The target was a lipocalin-like domain-containing protein from Flavobacteriaceae.

Target sequence: MRPLYTLILCLALFGCKDKIVKSDLNFITGYWEIEKVTLPDGSKKEYPVNTSIDYMEVNNLMGFRKKVQPKFNGTYDTSNDAELFTIYERDGVFFMNYKTELSEWQEKIVSLSKNNLSLKSEDNITYHYKRFEPININ

Starting minibinder sequence: QPLPPPRERRFKTLEEVRRALEEARKLGEDFPRAVKLIFPDGRPITLRRQNDVDVAEFLLWRLEQ

Co-folded model of the target and the binder:
């Protein structure tokens, strides 16, 4: 019986590899604060107080990202420049392709859930976001 | 036509990197174009947003230890 438990546990772990499916992409819409980054060598920078909030919106594999800044009066200042993106899938992995007037780059979606989003840059830097719930967004 | 790659800036010293990052901080949210910053050890960090400047400053701090 114990060897069977070990096999079942291994199968469960193998089957729970956090695969992102197309319907999960709807989680991207909303506000995200950066929590930490991971450098290619595995070292991490934590963000203990976060004033850097992104708003993202996605519809039909197209969307945008813009920086927002909370103010003391409970409102948010936004940048005038949004980074437009498209999302595409290759070999079961989703990528965000950003394009601005002068630049085009992509980020790999490493993990995505209701409250967590991790994006890996072309420099192999992983940006880890947690969902931000704005106070008094009305 | 394809977009040009980021401008590449190679640095020989960490002090030069520090000064470049101080200038990048002054841009705030108005980054005009991407800059690929090459540290003296050859490590690239592409600056497109203030979040990227945060990462480059962290690497600078680590290399100064």
């Amino acid at each position: 019986m114990r060897p069977l438990y070990t096999l079942i546990l291994c199968l469960a772990l193998f089957g729970c590899k956090d695969k992102i499916v197309k319907s999960d992409l709807n989680f991207i819409t909303g506000y995200w604060e950066i929590e930490k980054v991971t450098l290619p060598d595995g070292s991490k920078k934590e963000y203990p107080v976060n004033t850097s909030i992104d708003y993202m919106e996605v519809n039909n594999l197209m969307g945008f990202r813009k920086k927002v800044q909370p103010k003391f009066n409970g409102t948010y200042d936004t940048s005038n420049d949004a980074e437009l993106f498209t999302i595409y899938e290759r070999d079961g992995v989703f990528f965000m392709n950003y394009k601005t007037e002068l630049s085009e780059w992509q980020e790999k979606i490493v993990s995505l859930s209701k409250n967590n989003l991790s994006l890996k840059s072309e420099d192999n830097i992983t940006y880890h976001y947690k969902r931000f719930e704005p106070i008094n967004i009305n | 036509q394809p977009l040009p790659p980021p401008r590449e800036r190679r640095f020989k010293t960490l002090e030069e990197v520090r000064r470049a990052l101080e200038e990048a901080r002054k841009l705030g949210e108005d980054f005009p174009r991407a800059v690929k910053l090459i540290f003296p050890d050859g490590r690239p960090i592409t600056l497109r947003r203030q979040n990227d400047v945060d990462v480059a400053e962290f690497l600078l701090w680590r290399l100064e230890q």

All structures and binding changes described here were predicted by a computational model, not observed in an experiment.

## Mutant 1: R33L, I45K, D52R, F58D

Together, the binder mutations R33L, I45K, D52R and F58D scored far below the starting design, which remained the running best. Originally, R33 grazed target L102, I45 lay against target I125, D52 hydrogen-bonded to target Y127, and F58 covered target L39, K44 and K45. The mutant could not be placed reliably on the target. Charging two hydrophobic positions and reversing another charge may have been too disruptive, but no single mutation could be blamed.

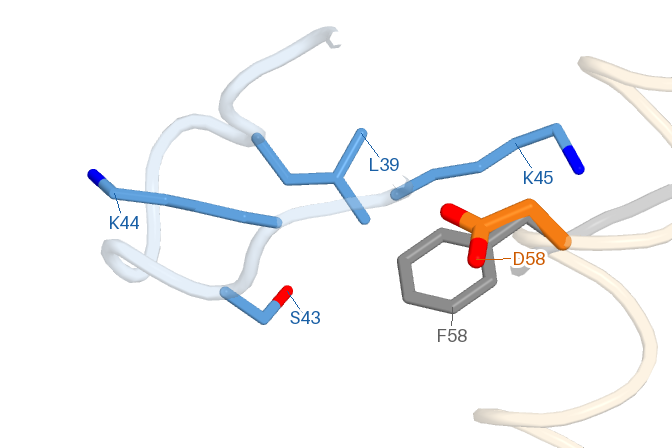
F58D, overlaid on the earlier pose, with the old side chain gray, the new one orange, and target L39, S43, K44 and K45 blue. Dashes in these pictures mark polar contacts in a single prediction; only those that persist from model to model count as bonds in the text.

## Mutant 2: N51Y

N51Y was predicted to be highly damaging. In the binder's second helix, N51 touched target I34 and hydrogen-bonded to target S52 and K67. Tyrosine reached further, to target Y47, R65, Y127 and Y129, but the binder shifted and its L3 left target S103 and E104. The ring was probably too bulky for the original fit, despite its added contacts.

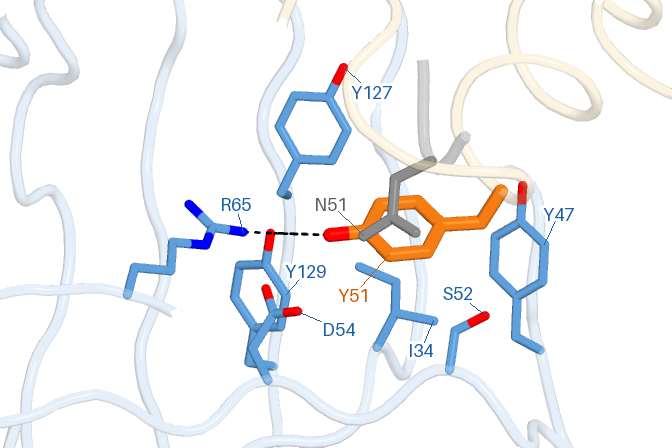
N51Y among target I34, Y47, S52, R65, Y127 and Y129.

## Mutant 3: R48E

The calculation strongly disfavored R48E. The binder's loop residue R48 had rested against target W105, and with glutamate no dependable binding arrangement emerged. Arginine's flat, positive end suits an aromatic ring, whereas a shorter, negative side chain was presumably a poor partner.

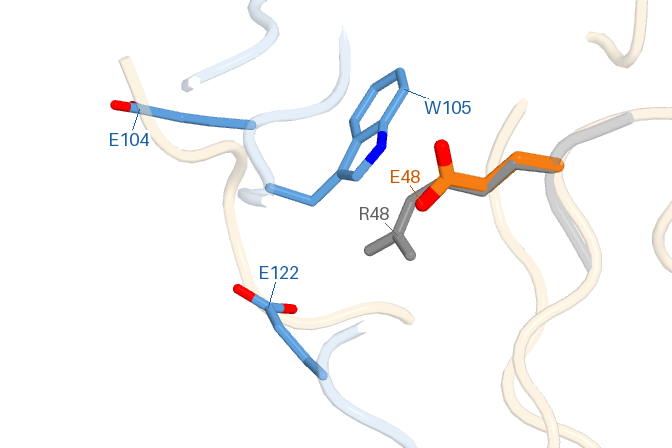
R48E, overlaid on the earlier pose, near target E104, W105 and E122.

## Mutant 4: I45S

I45S scored below the running best. On the binder's third strand, isoleucine had nestled against target I125, while serine only brushed that residue and target D123. A small polar group probably covered this hydrophobic spot too poorly, even though binder A34 gained a backbone hydrogen bond to target S103.

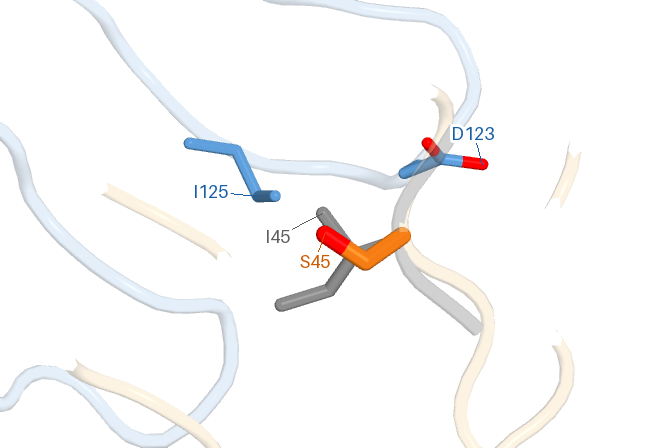
I45S beside target D123 and I125.

## Mutant 5: R49I

R49I was predicted to be severely damaging. From a binder loop, R49 had formed salt bridges with target D54 and E83, despite lying near the positive target residues R65 and K67. Isoleucine cannot pair with acids, which may explain why the model found no convincing placement for this mutant.

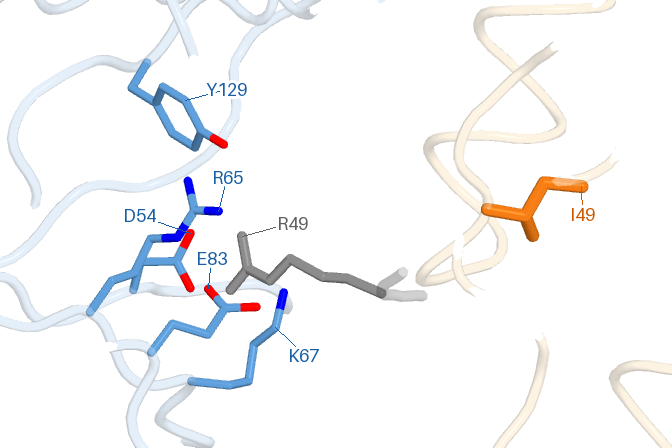
R49I, overlaid on the earlier pose, with target D54, R65, K67 and E83.

## Mutant 6: P44V

P44V was favored by the calculation and entered the running best. Both residues, on the binder's third strand, barely reached target D123, so contacts did not explain the gain. Valine may have steadied the strand, since its branched side chain favors an extended backbone and it has the amide hydrogen that proline lacks.

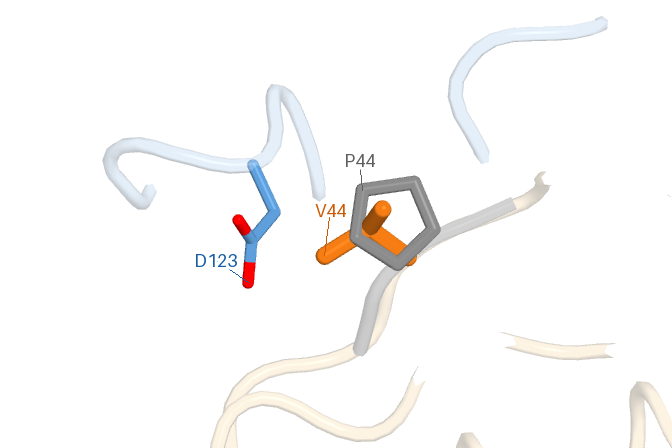
P44V next to target D123.

## Mutant 7: F58D

Alone, F58D was predicted to be tolerated, scoring about level with the running best, and was not kept. The ring on the binder's second helix had covered target L39, K44 and K45. Aspartate retained only target K45 but formed a salt bridge with it, perhaps offsetting the lost packing. This suggested that F58D by itself did not account for mutant 1.

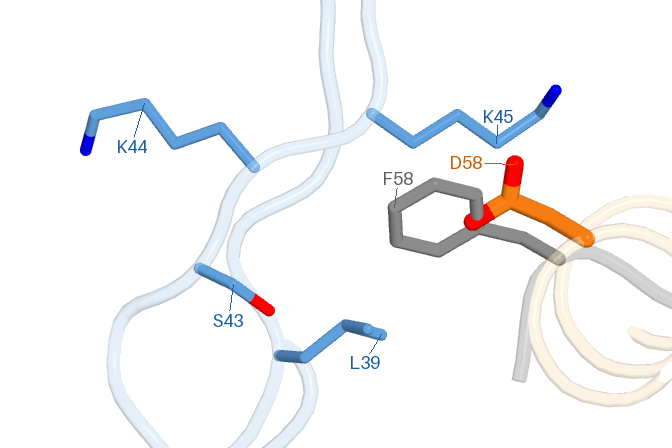
F58D facing target L39, S43, K44 and K45.

## Mutant 8: V44S

V44S scored far below the running best. Like valine, serine only skimmed target D123, although elsewhere binder D54 lost a hydrogen bond to target Y47. The local contacts did not explain so large a drop; a small polar residue may have supported the binder's strand less well.

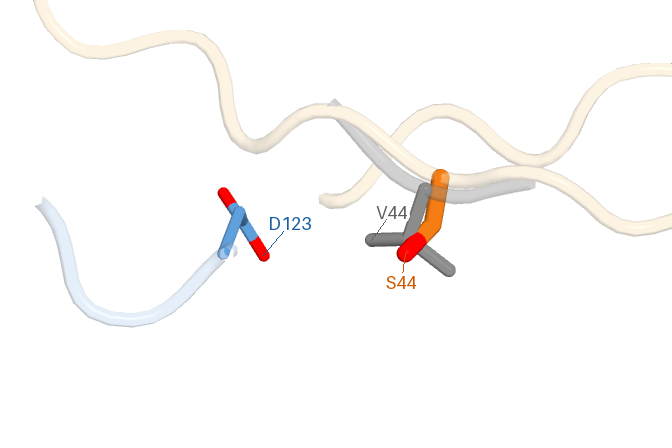
V44S next to target D123.

## Mutant 9: E29Y

The calculation disfavored E29Y. The binder's loop residue E29 had leaned on target K67. Tyrosine kept that contact, touched target S79 and hydrogen-bonded to target Q69. Losing a negative charge beside the lysine, or fitting in a large ring, may have cost more than these additions returned.

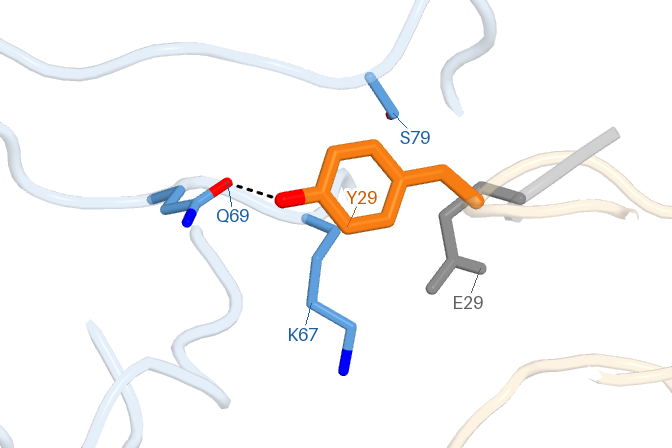
E29Y with target K67, Q69 and S79.

## Mutant 10: P32G

P32G was predicted to be advantageous and joined P44V in the running best. Proline in this binder loop made only glancing contact with target L102, and glycine was similarly marginal against target L102 and S103. Contacts offered little explanation, but glycine's backbone freedom may have let the loop settle more comfortably.

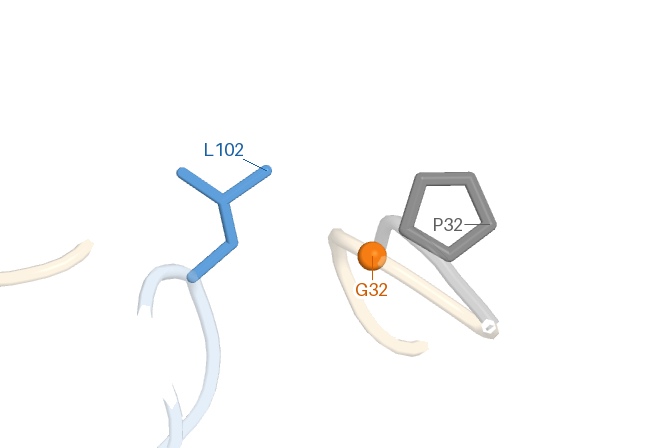
P32G near target L102.

## Mutant 11: A34G, V44E, N51R, F58Y

The combination of A34G, V44E, N51R and F58Y scored below the running best. Binder G34, in a loop, had no lasting target contact, and Y58 still met target L39 and K45. Binder E44, however, sat near the acidic target D123. Binder R51 exchanged hydrogen bonds with target S52 and K67 for one with target Y129, and approached the basic target R65. Like-charge repulsion was a plausible cost, though no mutation's effect was isolated.

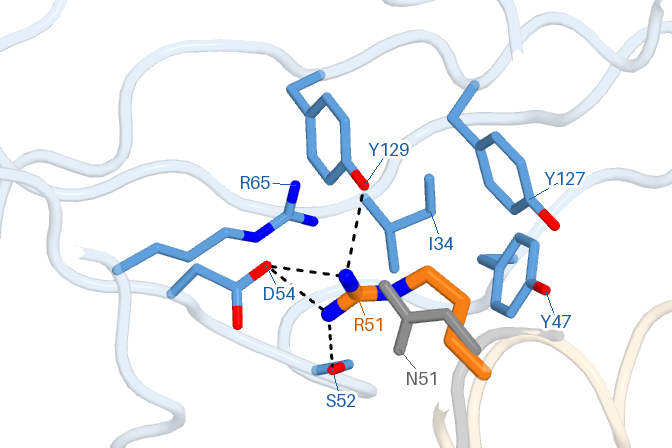
N51R among target S52, R65, Y127 and Y129.

## Mutant 12: I45V

I45V was predicted to be tolerated, with no clear change, so the running best kept isoleucine. Valine sat against target I125 just as isoleucine had. Set beside I45S, this suggested that the strand position needed a branched hydrophobic side chain more than an exact length.

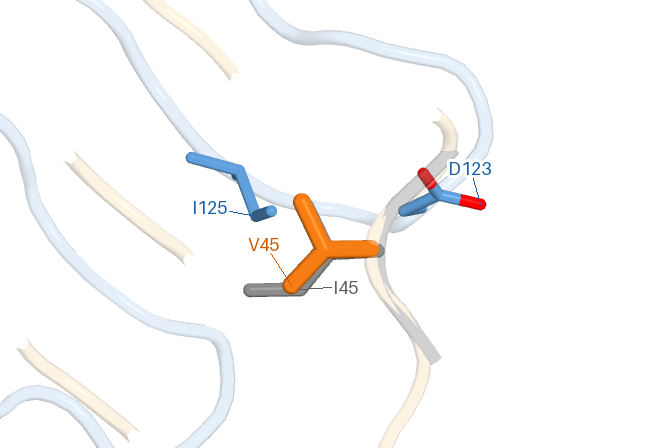
I45V beside target D123 and I125.

## Mutant 13: E29D

E29D was disfavored by the calculation. Glutamate had by now touched both K67 and D81 of the target, while the shorter aspartate formed a salt bridge with K67. Meanwhile, binder N51 lost its hydrogen bond to that lysine, so the two binder residues may have competed for one partner.

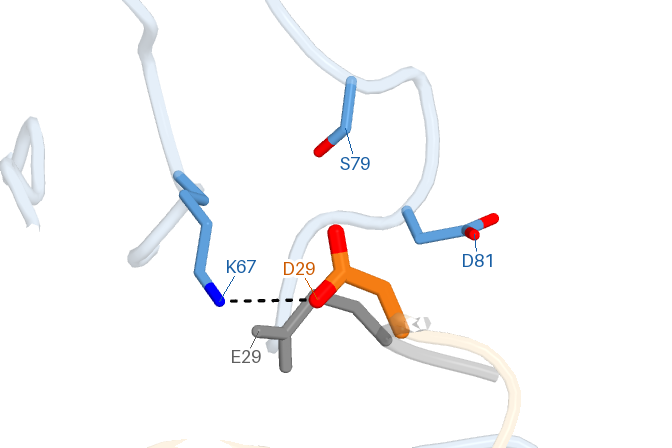
E29D with target K67, S79 and D81.

## Mutant 14: E29N, R49K, D52R, R62Q

E29N, R49K, D52R and R62Q were jointly predicted to be very damaging. Binder N29 lost steady contact with the target, and K49 paired with target D81 in place of target D54 and E83. Binder R52 touched target Y127 without the former hydrogen bond, while Q62 still bonded to target S43 but lacked the salt bridge to target D41. The original polar pairings probably mattered, although their individual shares remained unknown.

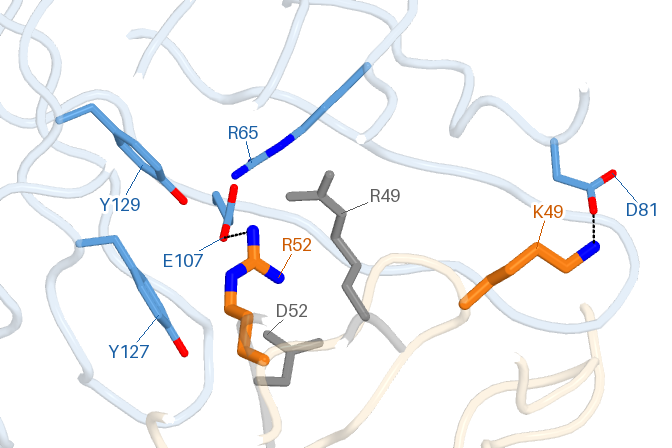
R49K and D52R, with the old binder overlaid on the new pose, near target R65, D81, E107, Y127 and Y129.

## Mutant 15: R62Y

R62Y scored far below the running best. Near the end of the binder's second helix, R62 had made a salt bridge with target D41 and a hydrogen bond with target S43. Tyrosine gave up both and lay against target K45, apparently a poor substitute for matching the acid with a positive charge.

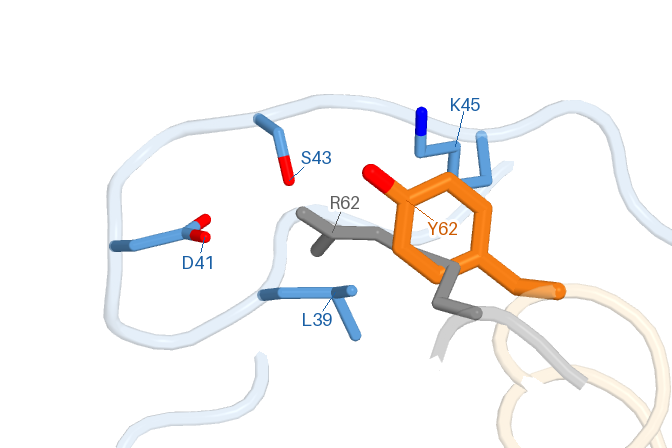
R62Y with target L39, D41, S43 and K45.

## Mutant 16: P4Q, E29D, I45V, N51L

P4Q, E29D, I45V and N51L together scored above the running best, and all were carried forward. In the binder's opening loop, P4 had only grazed target L102; Q4 packed against it and formed a hydrogen bond between the backbones. Binder L51 traded asparagine's hydrogen bonds for hydrophobic contact with target I34, Y47 and Y127. Binder D29 paired with target K67 and hydrogen-bonded to target Q69, while V45 stayed against target I125.

Because E29D alone was disfavored and I45V alone was neutral, the gain probably involved P4Q, N51L or both. Leucine may have suited the hydrophobic patch without tyrosine's bulk, while leaving target K67 to binder D29.

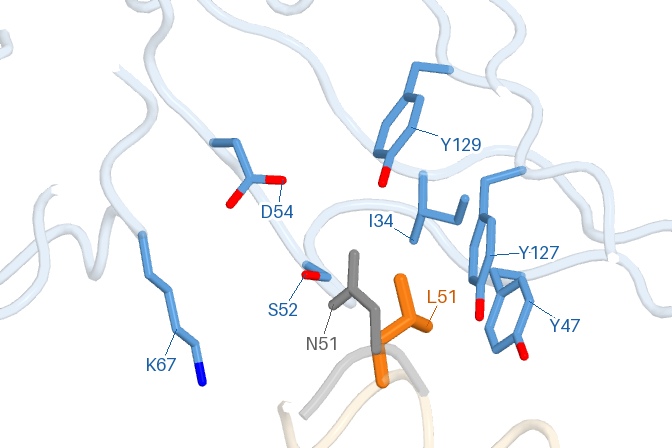
N51L among target I34, Y47, S52, K67 and Y127.

## Mutant 17: L21V, A34G, V44P, D54E

As a set, L21V, A34G, V44P and D54E were predicted to be tolerated, bringing no clear change, and were not adopted. Binder positions 21, in the first helix, and 34 had no lasting target contact before or after. Binder E54 lost aspartate's salt bridge to target K45 and hydrogen bond to target Y47, while P44 pressed against target D123. Gains and losses may have cancelled, or valine's earlier advantage over proline may have depended on its surroundings.

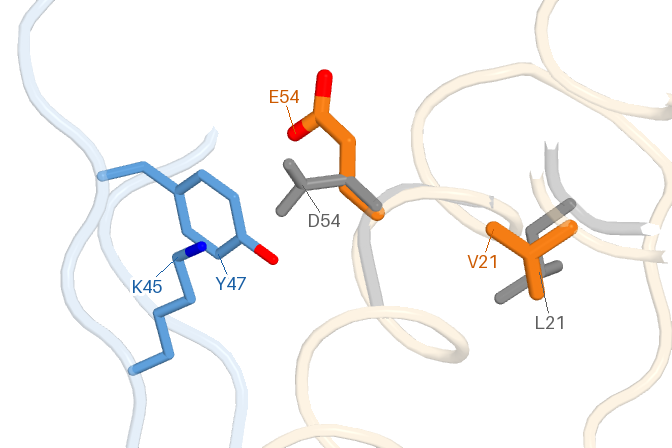
D54E and L21V, with target K45 and Y47.

## The final design and what the predictions favored

Mutant 16 was the overall best and scored far above the start, with a confidently predicted interface. It carried P4Q, E29D, P32G, P44V, I45V and N51L.

Final sequence: QPLQPPRERRFKTLEEVRRALEEARKLGDDFGRAVKLIFPDGRVVTLRRQLDVDVAEFLLWRLEQ

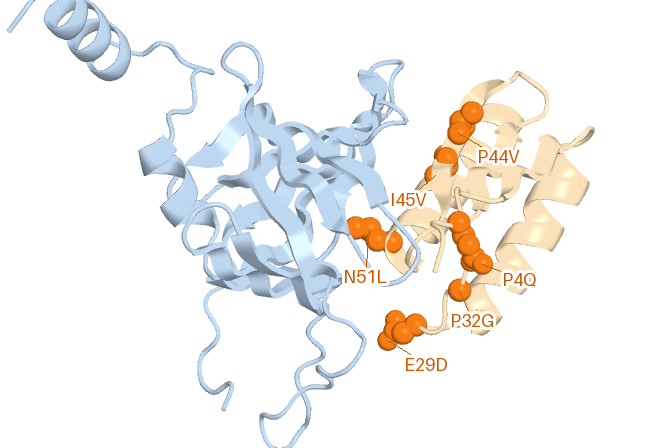
The final complex, with the target pale blue, the binder pale orange, and side chains that differ from the start as orange spheres.

The predictions favored a hydrophobic center: isoleucine or valine at binder position 45 against target I125 and, within the final combination, leucine at 51 against target I34, Y47 and Y127. Binder V55, never varied, extended this patch to target V37.

Around that center, they favored arginines at binder positions 48, 49 and 62, facing target W105, D54 and D41 respectively. An acid at binder position 29 suited target K67, though aspartate was favored only alongside other mutations. Binder D52 hydrogen-bonded to target Y127 but was never changed alone, and binder position 58 accepted either phenylalanine or aspartate beside target K45. Glycine at binder position 32 and valine at 44 helped with little target contact, probably through backbone shape.

The predictions argued against serine at binder positions 44 and 45, tyrosine at 29 and 51, and trading the interface arginines for acidic, aliphatic or aromatic side chains.